Student: How does an antibody grip a helical surface where greasy leucines and phenylalanines lie right beside charged glutamates? The target is an HPt domain-containing protein from Puniceicoccales.

Target: MDQISEIDGIEYDRDLPLFDGDHFSGVFDPENPDARKSLLLEIFGLFREECGSRVEAVERFLGQAADTVYRENIHFIAGSAANLGMARLAGLCRGVEQAIIVGRTFDLSACRVALRWEYESSCEAFSADPLVR

Starting Fv: VH: QVQLVQSGAEVKKPGSSVKVSCKASGYSLILLYINWVRQAPGQGLEWMGWIEMGDGDTYYNPKFKGRVTITADKSTSTAYMELSSLRSEDTAVYYCARSLLQRPFDYWGQGTTVTVSS VL: DIVMTQSPDSLAVSLGERATINCRSSQSLLDSGGNPRVEWYQQKPGQPPKLLIYKVSNRASGVPDRFSGSGSGTDFTLTISSLQAEDVAVYYCFHRSFSNSTFGGGTKVEIK

Backbone model:
Amino acid sequence: MDQISEIDGIEYDRDLPLFDGDHFSGVFDPENPDARKSLLLEIFGLFREECGSRVEAVERFLGQAADTVYRENIHFIAGSAANLGMARLAGLCRGVEQAIIVGRTFDLSACRVALRWEYESSCEAFSADPLVR
Amino acid sequence: QVQLVQSGAEVKKPGSSVKVSCKASGYSLILLYINWVRQAPGQGLEWMGWIEMGDGDTYYNPKFKGRVTITADKSTSTAYMELSSLRSEDTAVYYCARSLLQRPFDYWGQGTTVTVSS
Amino acid sequence: DIVMTQSPDSLAVSLGERATINCRSSQSLLDSGGNPRVEWYQQKPGQPPKLLIYKVSNRASGVPDRFSGSGSGTDFTLTISSLQAEDVAVYYCFHRSFSNSTFGGGTKVEIK
């Protein structure tokens, strides 16, 4: 039910999961779930600190077209989200980056709203998943 | 315990290439960045670039103008730095260093001496 | 591009005295939360660098209380409040950036 509206000029798969726990298949010792949960909570903390500030920077961007700093923040969020299995957030950011690379105009206001929503929703899904909780 | 172990010293001729390895152990590859830093004899530290071990994304110091290539082998938890078109001024100790996202370099490899001489 | 300029290039300090190392950036450094990512590293001969300070003023784990960092805008300082023999080293400031991180030129600290 909770999906962001389509964003003019940006294409991404809005049916991707907020968190894909299968991303971590075969990574952790099944006989040591406490070590898994501890590690995932640690990397989530790092993610929130580093990517949270970059989401804020994108939200506060006042330029009329995405610049190098904007693109670098988007790229960082995309890679970090993908590493944590946040497939939809990563997909959104890759769609934005692709639009910048090909010179496509897109709705910056809609993008900042979408980015905040997908970030918070992905963080909530990650922290609530049985792999983490 | 986290550890970065680098390959041994190299002696190279000008115009050739060198490939230095850095094996990470004691930590997950999740959000792990391996950075490369060099130090010429009697000189300061110089940042060369990084690789994100999880997805292979890279960033390079533009000073090297595409002479540096950083790669990773996830199956062995090893990062590689290749420097091509070697010059005598590339003689240096090459270090790898870990950062978790944009956190500081808390672990460093032992360094790899590369000597470029004719 | 940001340039980090350290001063002095070398510094001789008597045991137990204060050592002060300065680092100036070519541009005002602003990052998330107003705490720029300025770090300080110590390097002893034949060894890799060792992290001392991150985010301007945070001491890394195991670093003695005599090391402190401060600064804002363009001017950053590493202070050793009471120099010990084991503090003889070269000290580097570092600006952490996603796209092009930069070391200062280094400051050699010696016993006077």

Tutor: It must cover the nonpolar patches while giving buried polar groups a partner. Every structure and effect here is predicted, and none comes from measurement. H: and L: mark the antibody's heavy and light chains, each numbered sequentially; unprefixed residues are the target's.

Student: Take H:D55Y, H:Q102T and L:S99G together. H:D55 grazes G79 and N83, H:Q102 rests on F76, and L:S99 hydrogen-bonds to E72. Do they do anything to binding?

Tutor: Yes, they are predicted to weaken it, and no reliable pose emerges. Glycine cannot make serine's side-chain hydrogen bond, but any of the three could be responsible.

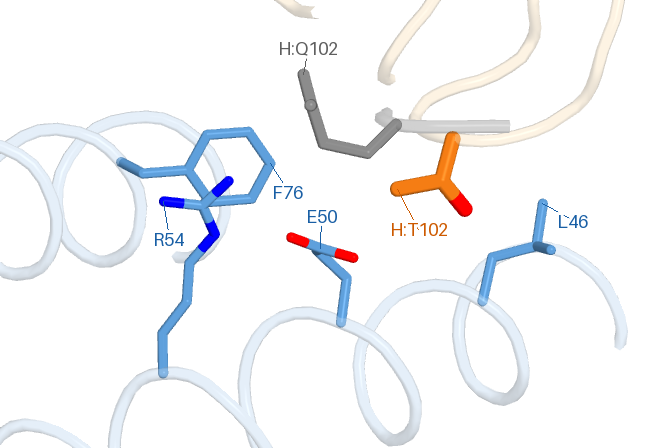
H:Q102T near L46, E50, R54 and F76, with the old side chain gray, the new one orange and target residues blue. In every panel, a dashed line is a polar contact in that particular model; the discussion ignores those that don't recur across predictions.

Student: Could H:Q102L alone, at that F76 contact, give a tighter hold?

Tutor: No, the modelled hold is far looser, with no dependable pose. Leucine seems a natural partner for an aromatic ring, but its branched shape may fit poorly here.

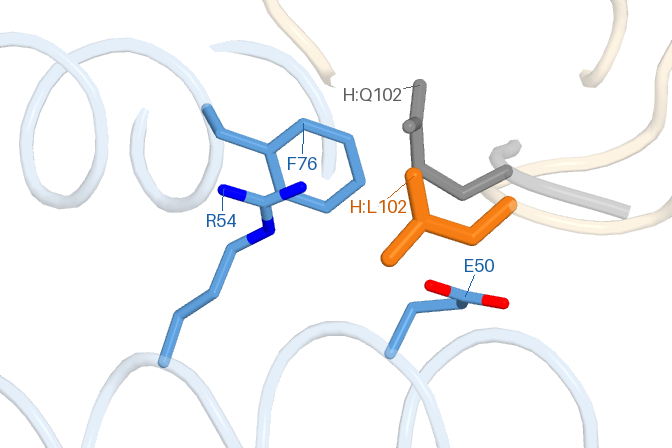
H:Q102L laid onto the earlier pose, beside E50, R54 and F76.

Student: L:R37 forms a salt bridge with E50. Briefly, L:R37K and binding?

Tutor: A predicted improvement, so this mutant becomes the incumbent. Lysine keeps the bridge, and H:Y27 gains contact with E42. The smaller charged group may sit more comfortably, though the contacts don't establish that.

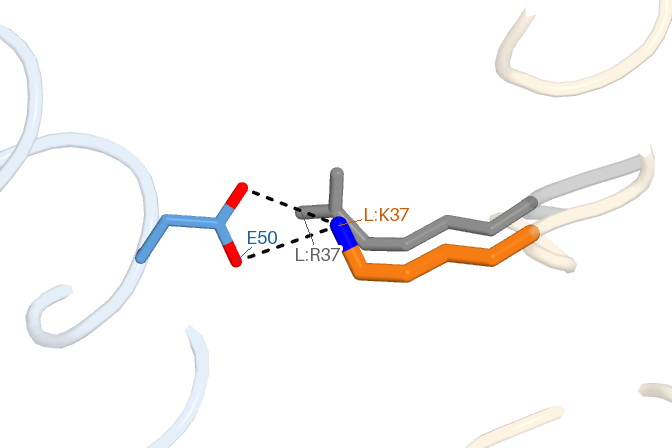
L:R37K beside E50.

Student: H:Y59 has no steady contact, H:Q102 touches F76, and H:R103 lies on L46 while pairing with E49. Do H:Y59R, H:Q102N and H:R103Y together affect binding?

Tutor: Yes, they greatly weaken predicted binding, leaving the pose uncertain. Removing a positive partner for E49 is a plausible cost, but it isn't tested alone.

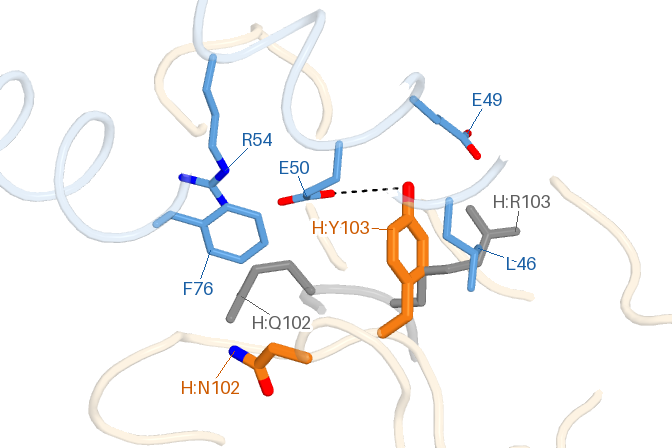
H:R103Y and H:Q102N near L46, E49, E50, R54 and F76.

Student: H:Y33 only brushes F76. Could H:Y33W tighten the hold?

Tutor: No, the computed hold is much looser, and no convincing pose appears. Perhaps the larger ring has no room; light contact need not mean empty space.

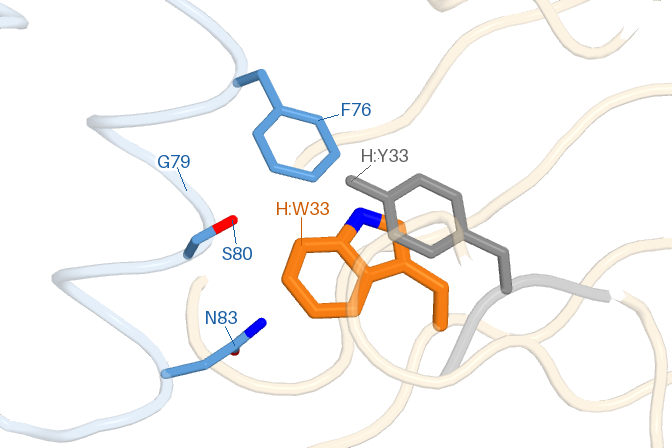
H:Y33W near F76, G79, S80 and N83.

Student: H:E52 hydrogen-bonds to N83, H:Q102 still meets F76, and L:N35 has no lasting contact. What about H:E52L, H:Q102M and L:N35L?

Tutor: They improve predicted binding, and all three carry forward. H:L52 packs against N83, H:M102 spans E50 and F76, and L:L35 stays off the target. L:S99 gains a backbone hydrogen bond with E72, while H:Y27 loses E42. Methionine, unbranched like glutamine but greasier, may fit where leucine doesn't, though the credit can't be divided.

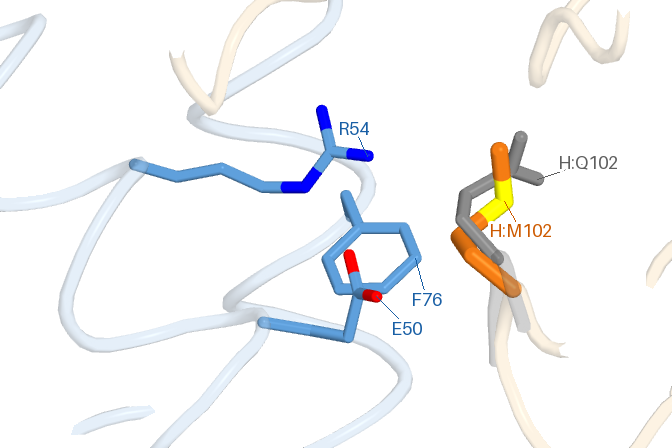
H:Q102M beside E50, R54 and F76.

Student: H:L101 nestles against L46, E50 and F76. Does H:L101F change binding at all?

Tutor: Yes, it is expected to weaken it. The ring keeps those neighbors and adds F47 and S80, but L:F98's contact with E72 and L:S99's backbone bond to it disappear. Extra bulk here may unseat the light chain.

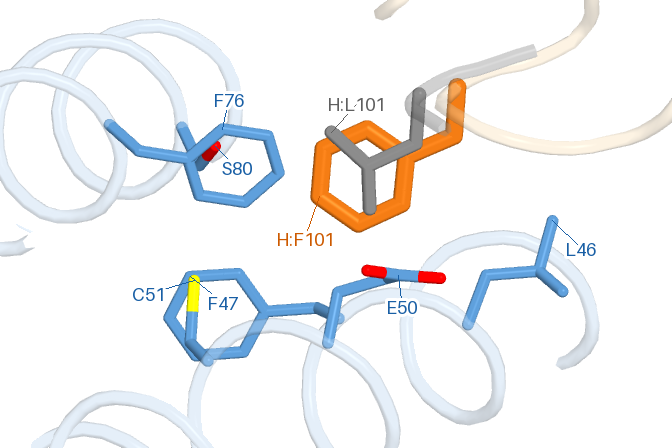
H:L101F among L46, F47, E50, C51, F76 and S80.

Student: Could H:L101I, in the same pocket, hold tighter?

Tutor: No, the prediction is a looser hold. Isoleucine keeps L46 and F76 but misses E50, and the pose shifts. H:I30 trades I43 for V27, H:L31 loses S80 and L:F98 loses E72, despite new contacts from H:Y59 to H75 and H:L100 to I43. The pocket seems to prefer leucine's particular shape.

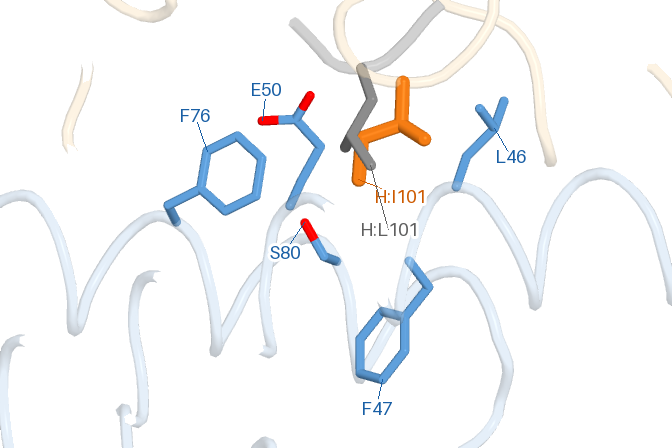
H:L101I among L46, F47, E50, F76 and S80.

Student: L:K37 pairs with E50. What does the reversal, L:K37R, do?

Tutor: It has essentially no predicted effect, and the incumbent keeps lysine. Arginine bridges to E50 but approaches the like-charged R54, and those two light-chain contacts with E72 go. Lysine's earlier advantage may depend on the surrounding sequence.

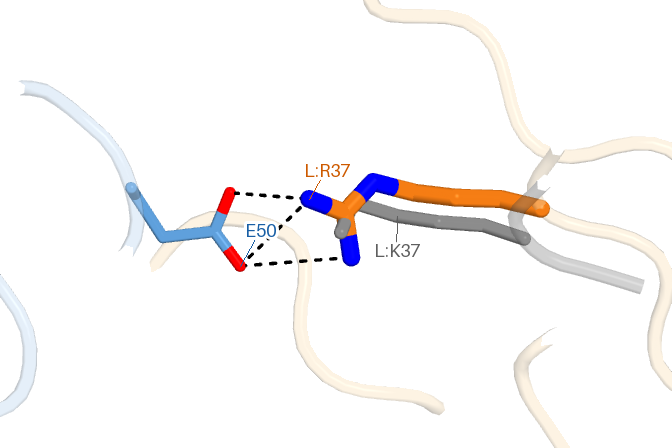
L:K37R beside E50.

Student: H:L52 touches N83, H:M102 covers E50 and F76, and L:K37 bridges to E50. Do H:L52Q, H:M102L and L:K37F alter binding?

Tutor: Yes, modelled binding is far weaker, without a trustworthy pose. Leucine at H:102 has already fared badly alone, and phenylalanine cannot form the salt bridge, so several causes are possible.

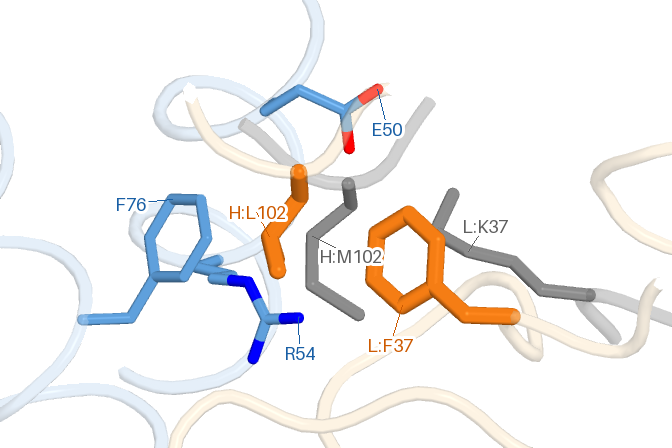
H:M102L and L:K37F near E50, R54 and F76.

Student: H:D57 hydrogen-bonds to H75. Could H:D57Y, with H:L52H at the N83 contact and L:K37H at the E50 bridge, strengthen the grip?

Tutor: No, the expected grip is much looser and the pose unresolved. Histidine, shorter and mostly neutral, probably replaces lysine poorly, and two new rings may crowd CDR-H2. Neither idea is isolated.

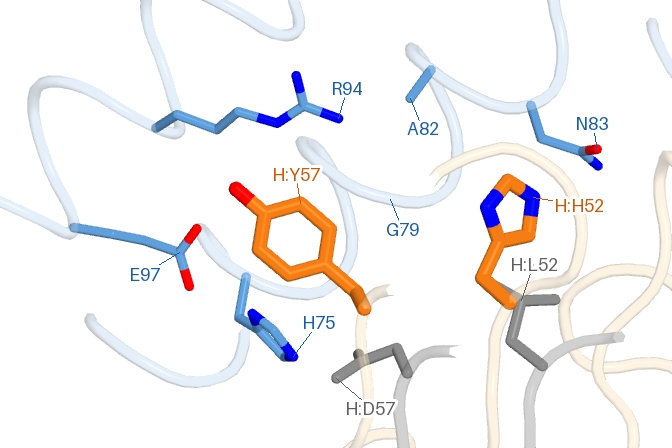
H:L52H and H:D57Y near H75, G79, A82, N83, R94 and E97.

Student: H:L31 sits among I43, S80, N83 and L84. H:L31I and binding?

Tutor: It badly impairs predicted binding. Isoleucine keeps I43 and N83, with a backbone hydrogen bond to the latter, but loses S80 and L84. Nearby, H:S28 finds V27, H:I30 swaps I43 for H23 and H:L101 swaps E50 for F47, while L:F98 leaves E72. Branching nearer the backbone probably keeps it from filling the pocket.

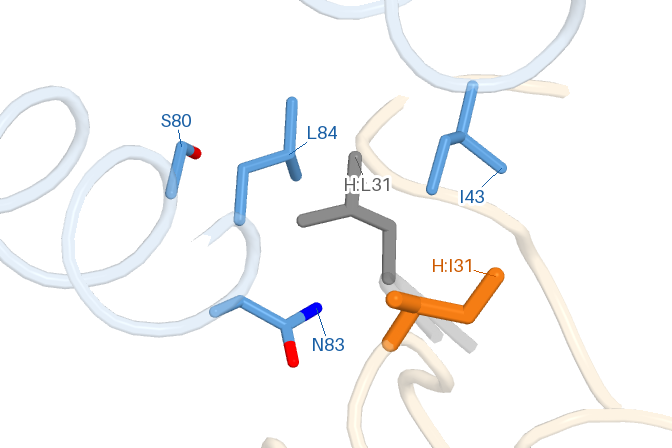
H:L31I among I43, S80, N83 and L84.

Student: H:L52 leans on N83. Does H:L52N make any difference?

Tutor: Yes, computed binding weakens. Asparagine hydrogen-bonds to N83 and the backbone of G79, and H:L101 gains F47, but H:L31 loses S80 and L:S99 its backbone bond to E72. The new bonds may not repay the cost of stripping water from an amide.

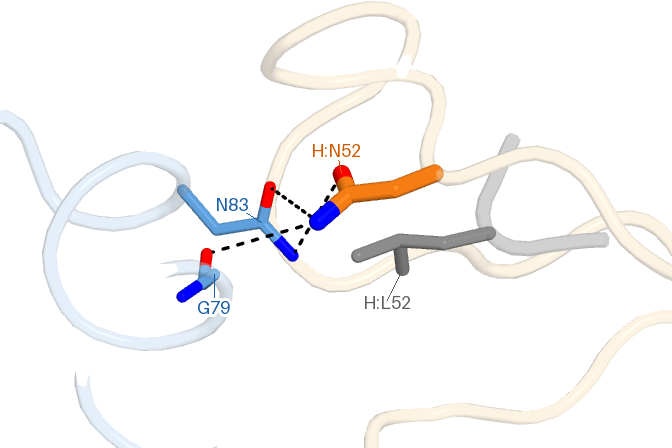
H:L52N beside G79 and N83.

Student: H:G54 scarcely reaches N83. Could H:G54S give a firmer hold?

Tutor: Yes, a firmer one in the model, and it becomes the incumbent. Serine hydrogen-bonds to N83, probably because a small hydroxyl can reach it without disturbing the packing.

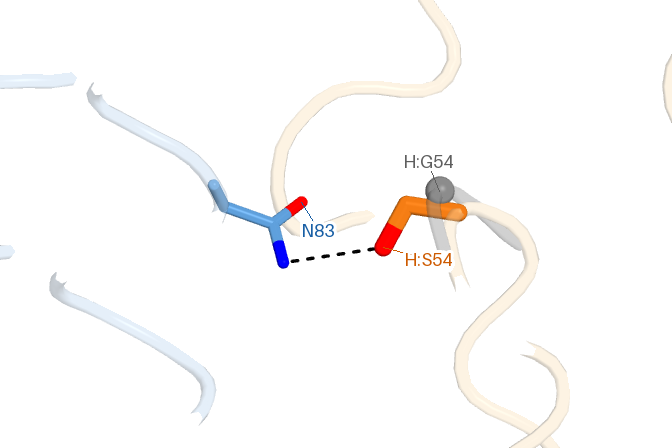
H:G54S beside N83.

Student: Which design comes out best overall?

Tutor: That one, carrying H:E52L, H:G54S, H:Q102M, L:N35L and L:R37K. It is predicted to bind far better than the start, with a confidently modelled interface.

Final Fv: VH: QVQLVQSGAEVKKPGSSVKVSCKASGYSLILLYINWVRQAPGQGLEWMGWILMSDGDTYYNPKFKGRVTITADKSTSTAYMELSSLRSEDTAVYYCARSLLMRPFDYWGQGTTVTVSS VL: DIVMTQSPDSLAVSLGERATINCRSSQSLLDSGGLPKVEWYQQKPGQPPKLLIYKVSNRASGVPDRFSGSGSGTDFTLTISSLQAEDVAVYYCFHRSFSNSTFGGGTKVEIK

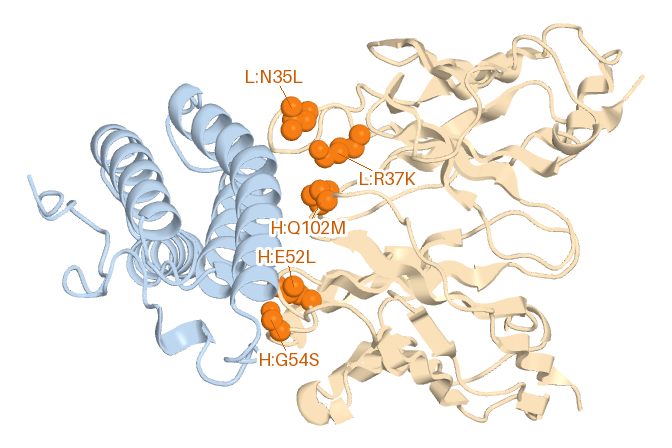
The whole final complex, target pale blue and binder pale orange, with changed side chains as orange spheres.

Student: So what does this target want?

Tutor: The predictions favor a closely fitted nonpolar core: leucine at H:31 against I43 and L84, leucine at H:101 between L46 and F76, and flexible methionine at H:102. H:Y27, H:I30, H:L100 and L:F98 extend it over L39, F24, L46 and F76, respectively.

Around that core, the favored design offers positive charges to the glutamates, H:R103 and L:K55 for E49 and lysine or arginine at L:37 for E50. Small polar side chains supply hydrogen bonds: H:S54 to N83, H:D57 to H75 and L:S99 to E72. Of these polar positions, only L:37 and H:54 are varied alone.

The predictions argue against isoleucine at H:31 or H:101, larger rings at H:33 or H:101, leucine at H:102, and asparagine in place of leucine at H:52. An added contact is a poor bargain when it disturbs those already in place.